A tryptophan closes the target's sequence, its broad indole ring ending a short strand beside an arginine and close to a helix rich in glutamates and aromatic residues. This is the site on Peptidase M15, from Selenomonadaceae, that an 87-residue minibinder faces in the designs below. Each complex is a model, and each binding outcome is a prediction drawn from it, with nothing measured.

The target: MGSRYFSDYELECHGDGCCNGGVDKINPILLQKLDQLREMVGGALELSCAYRCPVHNEEVGGVPNSQHVLGNGADVQTPNYRWCSTPEELAWYCEKVGFDAIGIYDWGCHVDVRDNGESPNYYRW

The starting binder: MSYELISESDNIVEDDSGRFRAYSIIIQHRANPDEFVLILIRLSDPDDPSTRSLRVIQGSQPGLELAEMPAEIRAIAEAIMRKHGLL

Predicted complex (target, then binder):
């Protein structure tokens, strides 16, 4: 349980009875970068999703090769701070942290370490 | 002022929100690496350039348009967009 700011409850699979939570399957580099993001933003961040086991992933319509299933991905909701209140502003902080992938959506940003942190800011959408 | 293209990518993204194509362009100031612009071009249908939408990200400033960027940045971005049939 290698995150300073995000609890196991926030990180684990949110399915009902489908797995043991799966926090042990999460890439520690993802956790390190999520903590860095939280520190750089300077306020609490909420995740809508981190780990999803294959069963829960299928239930919510996720793709089979989802980075969430691989333990590499998290979906960060846009906070409501004066200095960070749009997905574009959140993406700027994600860019400075240097996740391998950053996807920008209306709700926030998907981030992942698909290359184990070795390709910072290479994949963007 | 002098800008240069430092990165471009073309990705097919398939995740919980669906399948789409994304082009990304990073243009950076030669003398100040903290000054850069990220231009994202998404095709909601990967095979149809008319489904494109564009986002411009420079620091924490929301709602930027490509037309608001310096002419050098626009020229670099538009040349790449033409190369890929996006203009």
């Amino acid at each position: 349980m290698g995150s300073r700011y995000f609890s196991d409850y926030e990180l684990e699979c949110h399915g009902d009875g489908c797995c043991n939570g799966g926090v042990d399957k999460i890439n520690p580099i993802l956790l390190q970068k999520l903590d860095q993001l939280r520190e750089m933003v300077g306020g609490a961040l909420e995740l809508s999703c981190a780990y999803r086991c294959p069963v829960h992933n299928e239930e919510v319509g996720g793709v089979p090769n989802s980075q969430h299933v691989l333990g590499n991905g998290a979906d960060v909701q846009t906070p409501n701070y004066r200095w960070c209140s749009t997905p574009e502003e959140l993406a700027w902080y994600c860019e400075k942290v240097g996740f391998d992938a950053i996807g920008i959506y209306d709700w926030g940003c998907h981030v992942d370490v698909r290359d184990n942190g070795e390709s910072p800011n290479y994949y963007r959408w | 002022m002098s800008y240069e293209l430092i990165s471009e990518s073309d990705n097919i993204v398939e995740d919980d929100s669906g399948r789409f194509r994304a082009y990304s362009i990073i243009i950076q100031h030669r003398a100040n690496p903290d000054e850069f612009v990220l231009i994202l071009i998404r095709l909601s249908d990967p095979d149809d350039p008319s489904t494109r939408s564009l986002r411009v990200i420079q620091g924490s400033q929301p709602g930027l348009e490509l037309a608001e960027m310096p002419a050098e940045i626009r020229a670099i971005a538009e040349a790449i967009m033409r190369k890929h049939g996006l203009l």

The binder meets the target with a four-stranded sheet. Its Val13, Phe20 and Ala22 gather around the target's Trp125, while its Phe36 rests on the helix at Trp92 and Glu95. Every edit is made to the binder, and each design is compared with the running best, initially the starting sequence.

## Asparagine in the third strand

What does Leu40Asn do to the starting binder? It underperforms in silico. Leu40 lies against the target's Ile104 and Arg124, and with asparagine there the binder cannot be placed reliably. Losing a nonpolar contact may be the cost in this setting.

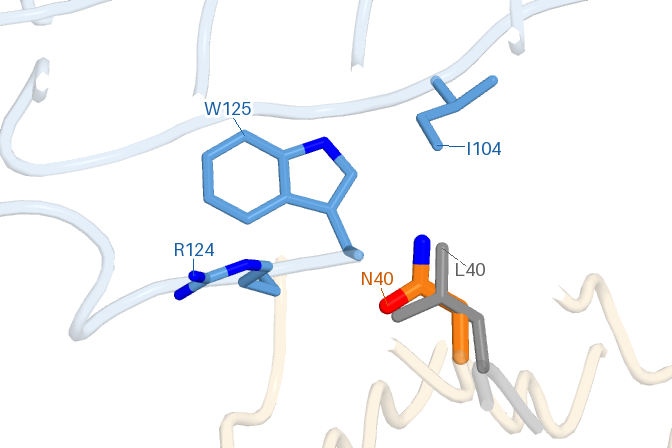
Leu40Asn near the target's Ile104, Arg124 and Trp125, with the old side chain gray, the new one orange and target residues blue. Dashes in these pictures mark polar contacts in a single prediction; a bond that most other predictions lack is treated as absent in the text.

## Two neighboring strands

How does Glu14Ser + Ala22Met fare? The predicted effect is negative. Glu14 touches the target's Val63 and Ala22 sits against its Trp125, but the edited binder has no dependable position. Methionine could crowd the indole, though the serine may also be responsible.

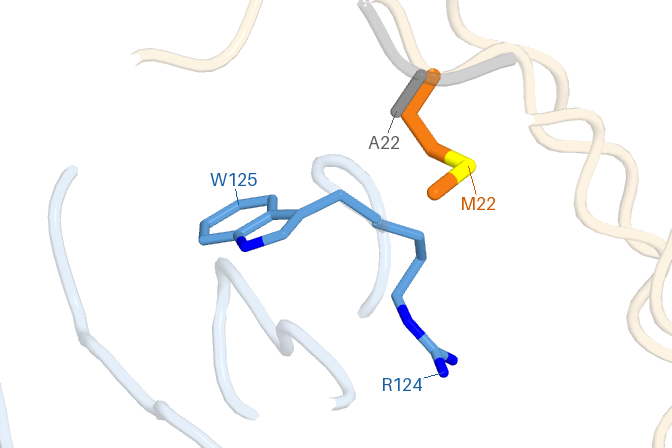
Ala22Met beside the target's Arg124 and Trp125.

## Rings for charges

What comes of Asp15Trp + Arg55Tyr? The pair underperforms in silico. Asp15 hydrogen-bonds to the target's Tyr105, and Arg55 forms salt bridges with its Glu88 and Asp106. Neutral rings cannot reproduce that charge pairing, but the modelled complex is too uncertain to show what they do instead.

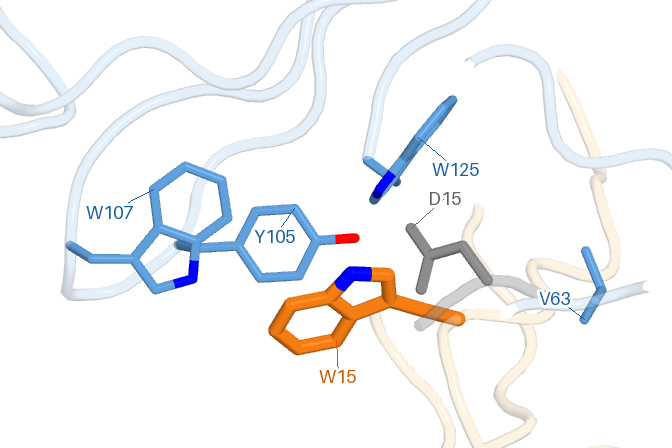
Asp15Trp with the target's Val63, Tyr105, Trp107 and Trp125.

## Facing the helix

And Ile26Lys + Gly59Leu? This design outperforms the start by a wide margin in silico and becomes the running best.

Ile26, in the second strand, leans on the target's Arg124, whereas lysine forms a salt bridge with Glu95 and a hydrogen bond to Asn121. In the binder's loop, Gly59 only grazes the target, while leucine settles against Trp92 and Tyr93. A positive charge suits the glutamate and a nonpolar side chain suits the rings, so both edits may contribute.

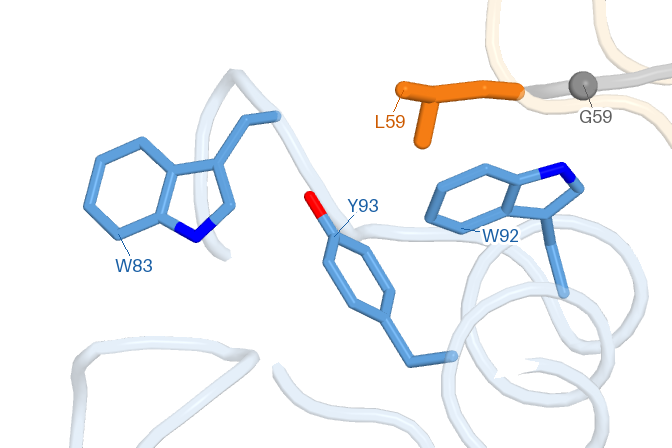
Gly59Leu beside the target's Trp83, Trp92 and Tyr93.

## Serine in the loop

What happens with Leu59Ser alone? The predicted effect is negative, so leucine stays. Serine keeps contact with the target's Trp92 but no longer reaches Tyr93. This suggests that leucine's reach across the aromatic patch accounts for some of the previous gain.

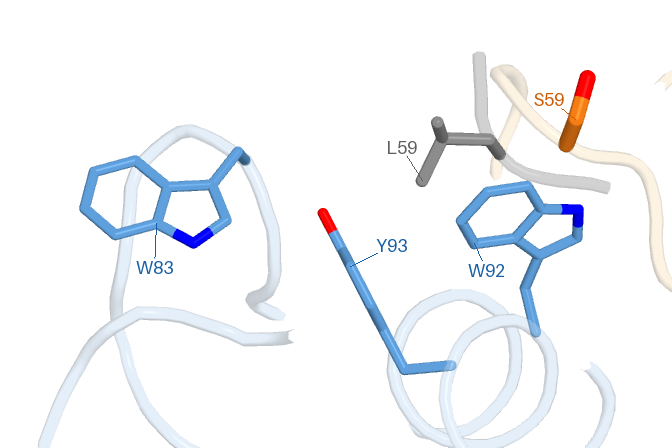
Leu59Ser with the target's Trp83, Trp92 and Tyr93.

## Position 40 in a new setting

How does Leu40Asn behave alongside Lys26 and Leu59? It outperforms the running best in silico and is carried forward.

Leu40 now touches the target's Ile104 and Trp125. Asparagine gives up Ile104, stays against Trp125 and hydrogen-bonds to its backbone, while the binder's Ser9 gains a bond to the backbone of Arg124. The same edit underperformed on the starting sequence, so an amide may pay off here only once other contacts hold the binder in place.

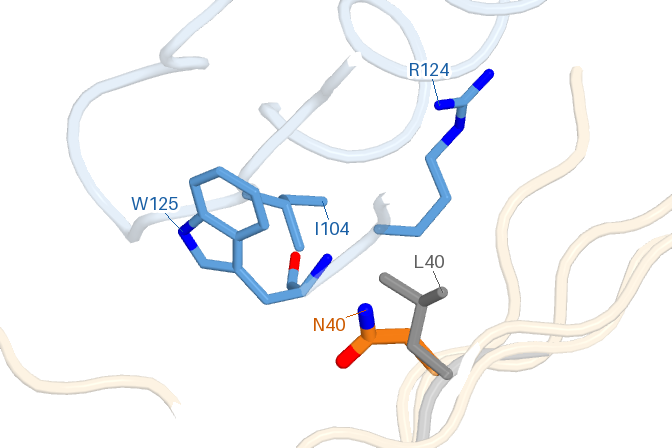
Leu40Asn with the target's Ile104, Arg124 and Trp125.

## A charge reversal and a trim

Where does Lys26Glu + Ile57Val lead? Its predicted effect is strongly negative. Glu26 finds a salt bridge with the target's Arg124, but puts a negative charge next to Glu95, lysine's former partner. In the fourth strand, the shorter valine keeps Glu88, Ala91 and Trp92 but loses Ile104. Repulsion and looser packing are both plausible causes.

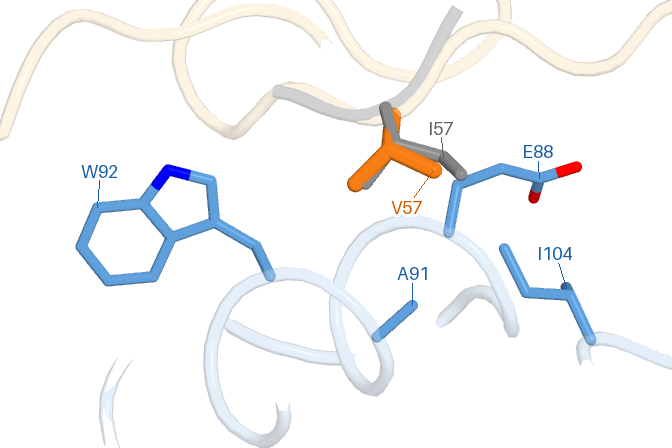
Ile57Val among the target's Glu88, Ala91, Trp92 and Ile104.

## A ring on the first strand

What about Ser7Phe? It underperforms in silico. Serine touches the target's Tyr122, while phenylalanine lies against Asn121 and Arg124 instead. The binder's Ser9 also loses its packing on Tyr122 and its bond to Arg124, so the rigid ring may disturb how this strand sits.

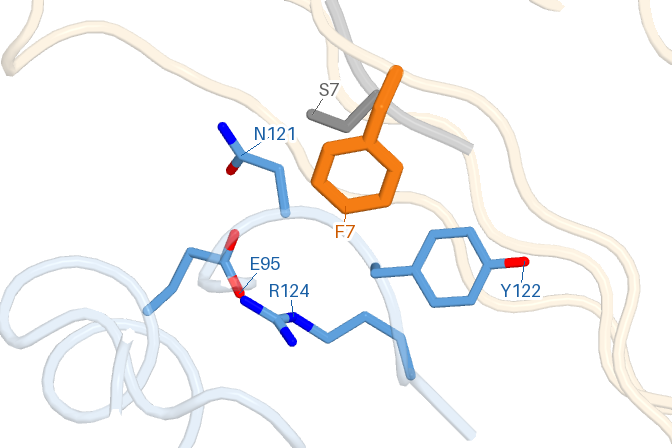
Ser7Phe near the target's Glu95, Asn121, Tyr122 and Arg124.

## Next to the indole

How does Ala22Phe compare? It underperforms heavily in silico. Both side chains touch the target's Trp125, but with phenylalanine the binder's Ser7 and Ser9 no longer rest on Tyr122. There seems to be room for little more than a methyl group, which would also fit the earlier methionine result.

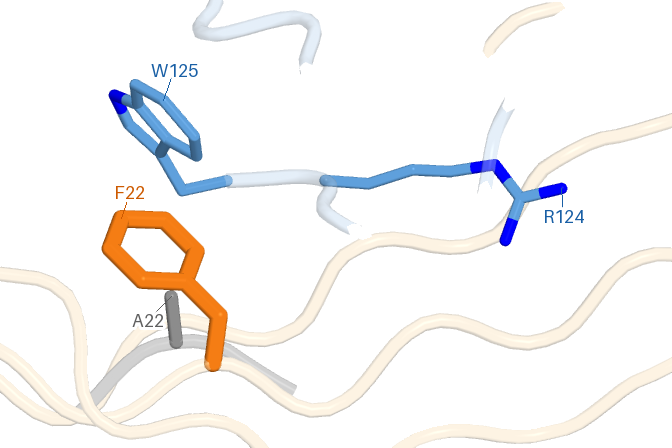
Ala22Phe with the target's Arg124 and Trp125.

## Histidine at position 15

What does Asp15His change? The predicted effect is negative. Aspartate, on the first strand, touches the target's Tyr105 and hydrogen-bonds to it, while histidine makes no lasting contact. A carboxylate is a good acceptor for a tyrosine hydroxyl, and the imidazole apparently cannot stand in for it.

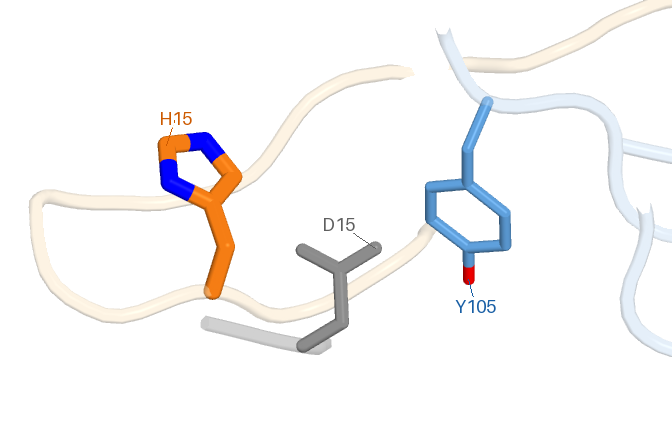
Asp15His beside the target's Tyr105.

## Leucine and arginine

What results from Asn40Leu + Leu59Arg? The design is about level with the running best in silico and is not kept. Leu40 trades the backbone bond to the target's Trp125 for renewed contact with Ile104. Arg59 keeps Trp92 but loses Glu89 and Tyr93. A new bond from the binder's Arg55 to the backbone of Ile104 may compensate, though the contacts do not clearly explain the tie.

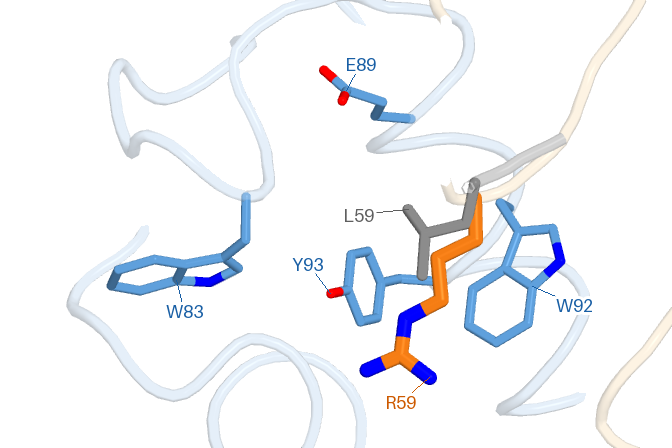
Leu59Arg with the target's Trp83, Glu89, Trp92 and Tyr93.

## Threonine at position 26

How does Lys26Thr + Met81Leu turn out? The predicted effect is large and negative. Threonine hydrogen-bonds to the target's Glu95 and Arg124, but cannot supply lysine's salt bridge. Position 81, in the binder's helix, has no steady contact with either side chain. The lost charge is the likelier cause, although an effect on the binder's fold remains possible.

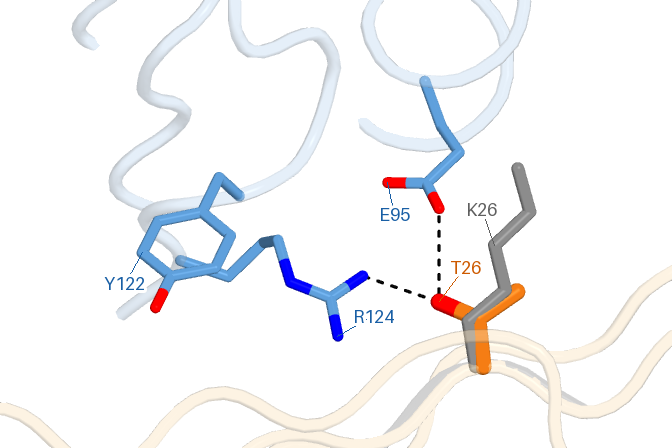
Lys26Thr near the target's Glu95, Tyr122 and Arg124.

## Two shorter residues

What follows from Ser9Gly + Glu68Asp? The predicted effect is roughly neutral, and the running best stands. Ser9 bonds to the backbone of the target's Tyr122 and Arg124, while glycine merely brushes Tyr122. The binder's Asn11 and Ser24 take up bonds to those same residues, perhaps making up the loss. Loop position 68 has no steady target contact before or after.

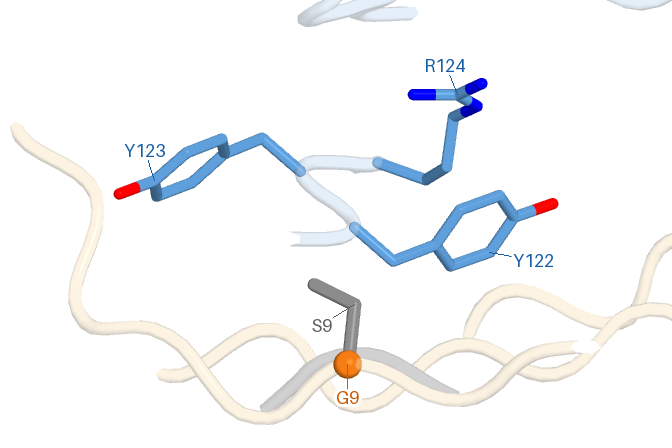
Ser9Gly beside the target's Tyr122, Tyr123 and Arg124.

## Aromatics on the third strand

How about Phe36Tyr + Leu38Phe? Together they underperform markedly in silico. Phe36 lies across the target's Trp92, Glu95 and Lys96, with a backbone hydrogen bond to Trp92. Tyrosine retains only Glu95, to which it hydrogen-bonds. Phe38 adds Arg124 to leucine's contact with Glu95, but the binder's Lys26 stops packing against that glutamate. The extra bulk may crowd this region.

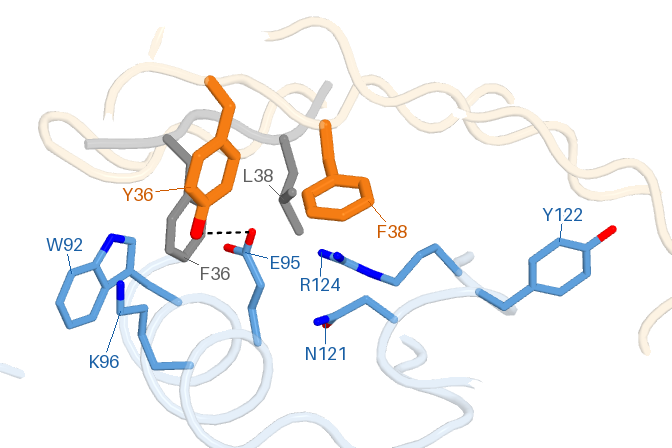
Phe36Tyr + Leu38Phe among the target's Trp92, Glu95, Lys96, Asn121, Tyr122 and Arg124.

## A pair of isoleucines

What does Phe36Ile + Asn40Ile bring? The predicted effect is sharply negative, and the binder shifts on the target. Ile36 has no steady contact where phenylalanine covered the helix, and Ile40 touches the target's Trp125 without asparagine's backbone bond. Since leucine at 40 was tolerated in another pair, suspicion falls more on the missing ring, though neither edit is tested alone.

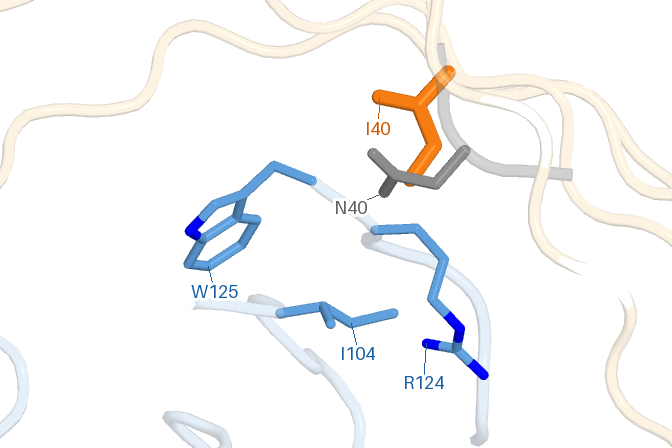
Asn40Ile with the target's Ile104, Arg124 and Trp125.

## Two loop positions

What is the effect of Asp34Met + Leu59Ser? The design underperforms by a long way in silico. Asp34 has a salt bridge with the target's Lys96, which methionine replaces with no stable contact. Ser59 scarcely reaches Trp92, where leucine spans Glu89, Trp92 and Tyr93. Serine was already unfavorable alone, and losing the charge pair may deepen the drop.

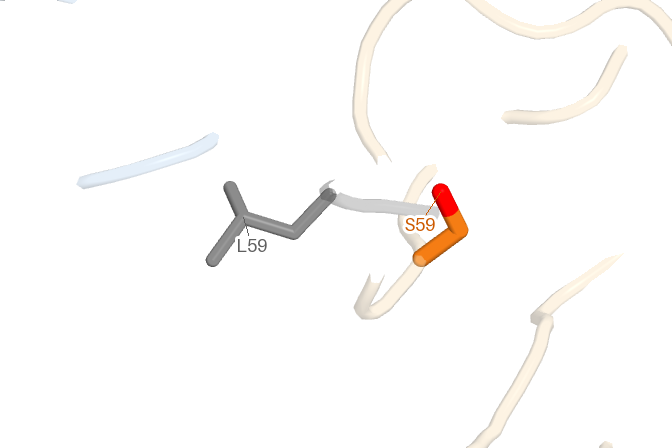
Leu59Ser, with the old binder laid onto the new pose and no target residue near enough to draw.

## Long, flexible side chains

How does Ser7Arg + Leu38Met perform? It outperforms the running best in silico and takes its place.

Arginine keeps serine's contact with the target's Tyr122 and reaches a hydrogen bond to the backbone of Ser119 in the same loop. Methionine rests on Glu95, as leucine does. The new bond is the more visible gain, but the binder's Ser9 loses its bond to Arg124, and the credit cannot be divided between the edits.

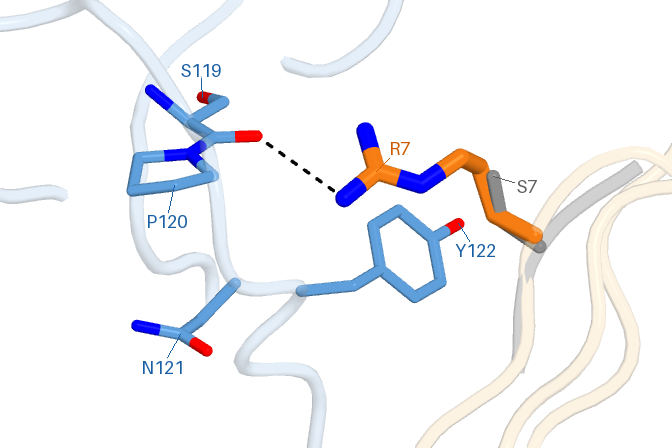
Ser7Arg along the target's Ser119, Pro120, Asn121 and Tyr122.

## Two charges removed

What happens with Asp34Asn + Arg55Ile? The predicted effect is negative, so neither edit is kept. Asn34 still hydrogen-bonds to the target's Lys96, but without a salt bridge. Ile55 touches Glu88 while giving up arginine's contact with Ile104 and its salt bridges to Glu88 and Asp106. Both positions seem better served by a charge opposite to their partners.

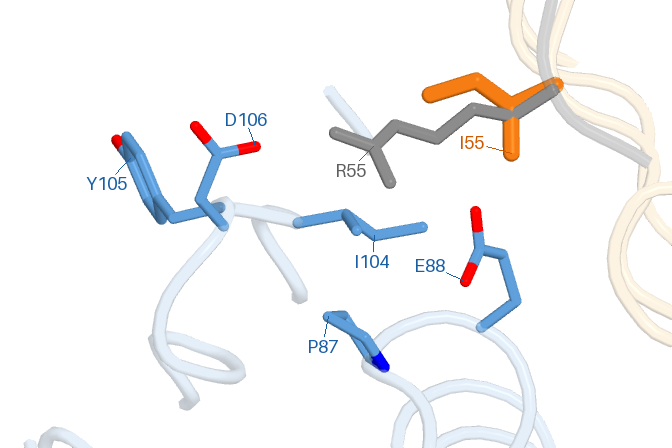
Arg55Ile near the target's Pro87, Glu88, Ile104, Tyr105 and Asp106.

## What the target asks for

The best design overall carries Ser7Arg + Ile26Lys + Leu38Met + Leu40Asn + Gly59Leu. It far outperforms the start in silico, and its interface is modelled with confidence.

Its sequence: MSYELIRESDNIVEDDSGRFRAYSIKIQHRANPDEFVMINIRLSDPDDPSTRSLRVIQLSQPGLELAEMPAEIRAIAEAIMRKHGLL

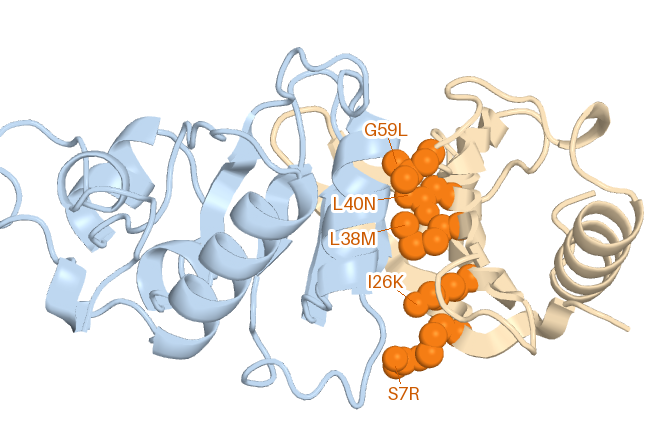
The final complex, with the target pale blue, the binder pale orange and side chains that differ from the start as orange spheres.

Along the target's helix, the predictions favor close packing flanked by complementary charges. The binder's Phe36, Ile57 and Leu59 cover Trp92 and its neighbors, with Met38 against Glu95. Its Lys26 pairs with Glu95, Asp34 with Lys96, and Arg55 with Glu88 and nearby Asp106. Much of this evidence comes from paired edits, so individual contributions are uncertain.

Around the target's Trp125, they favor a small residue at binder position 22, between Val13 and Phe20. Polar groups secure the surroundings: the binder's Asp15 bonds to Tyr105, and its Arg7, Ser9, Asn40 and Arg42 bond to the target's backbone. Asparagine at 40 is favored only with Lys26 and Leu59 in place, and position 9 appears forgiving.

The predictions argue against bulk at 22, phenylalanine at 7, replacing Asp15 and serine at 59. They also disfavor the designs that swap out Phe36 or strip the charge from Lys26, Asp34 or Arg55, including the one that sets an acid beside the target's Glu95.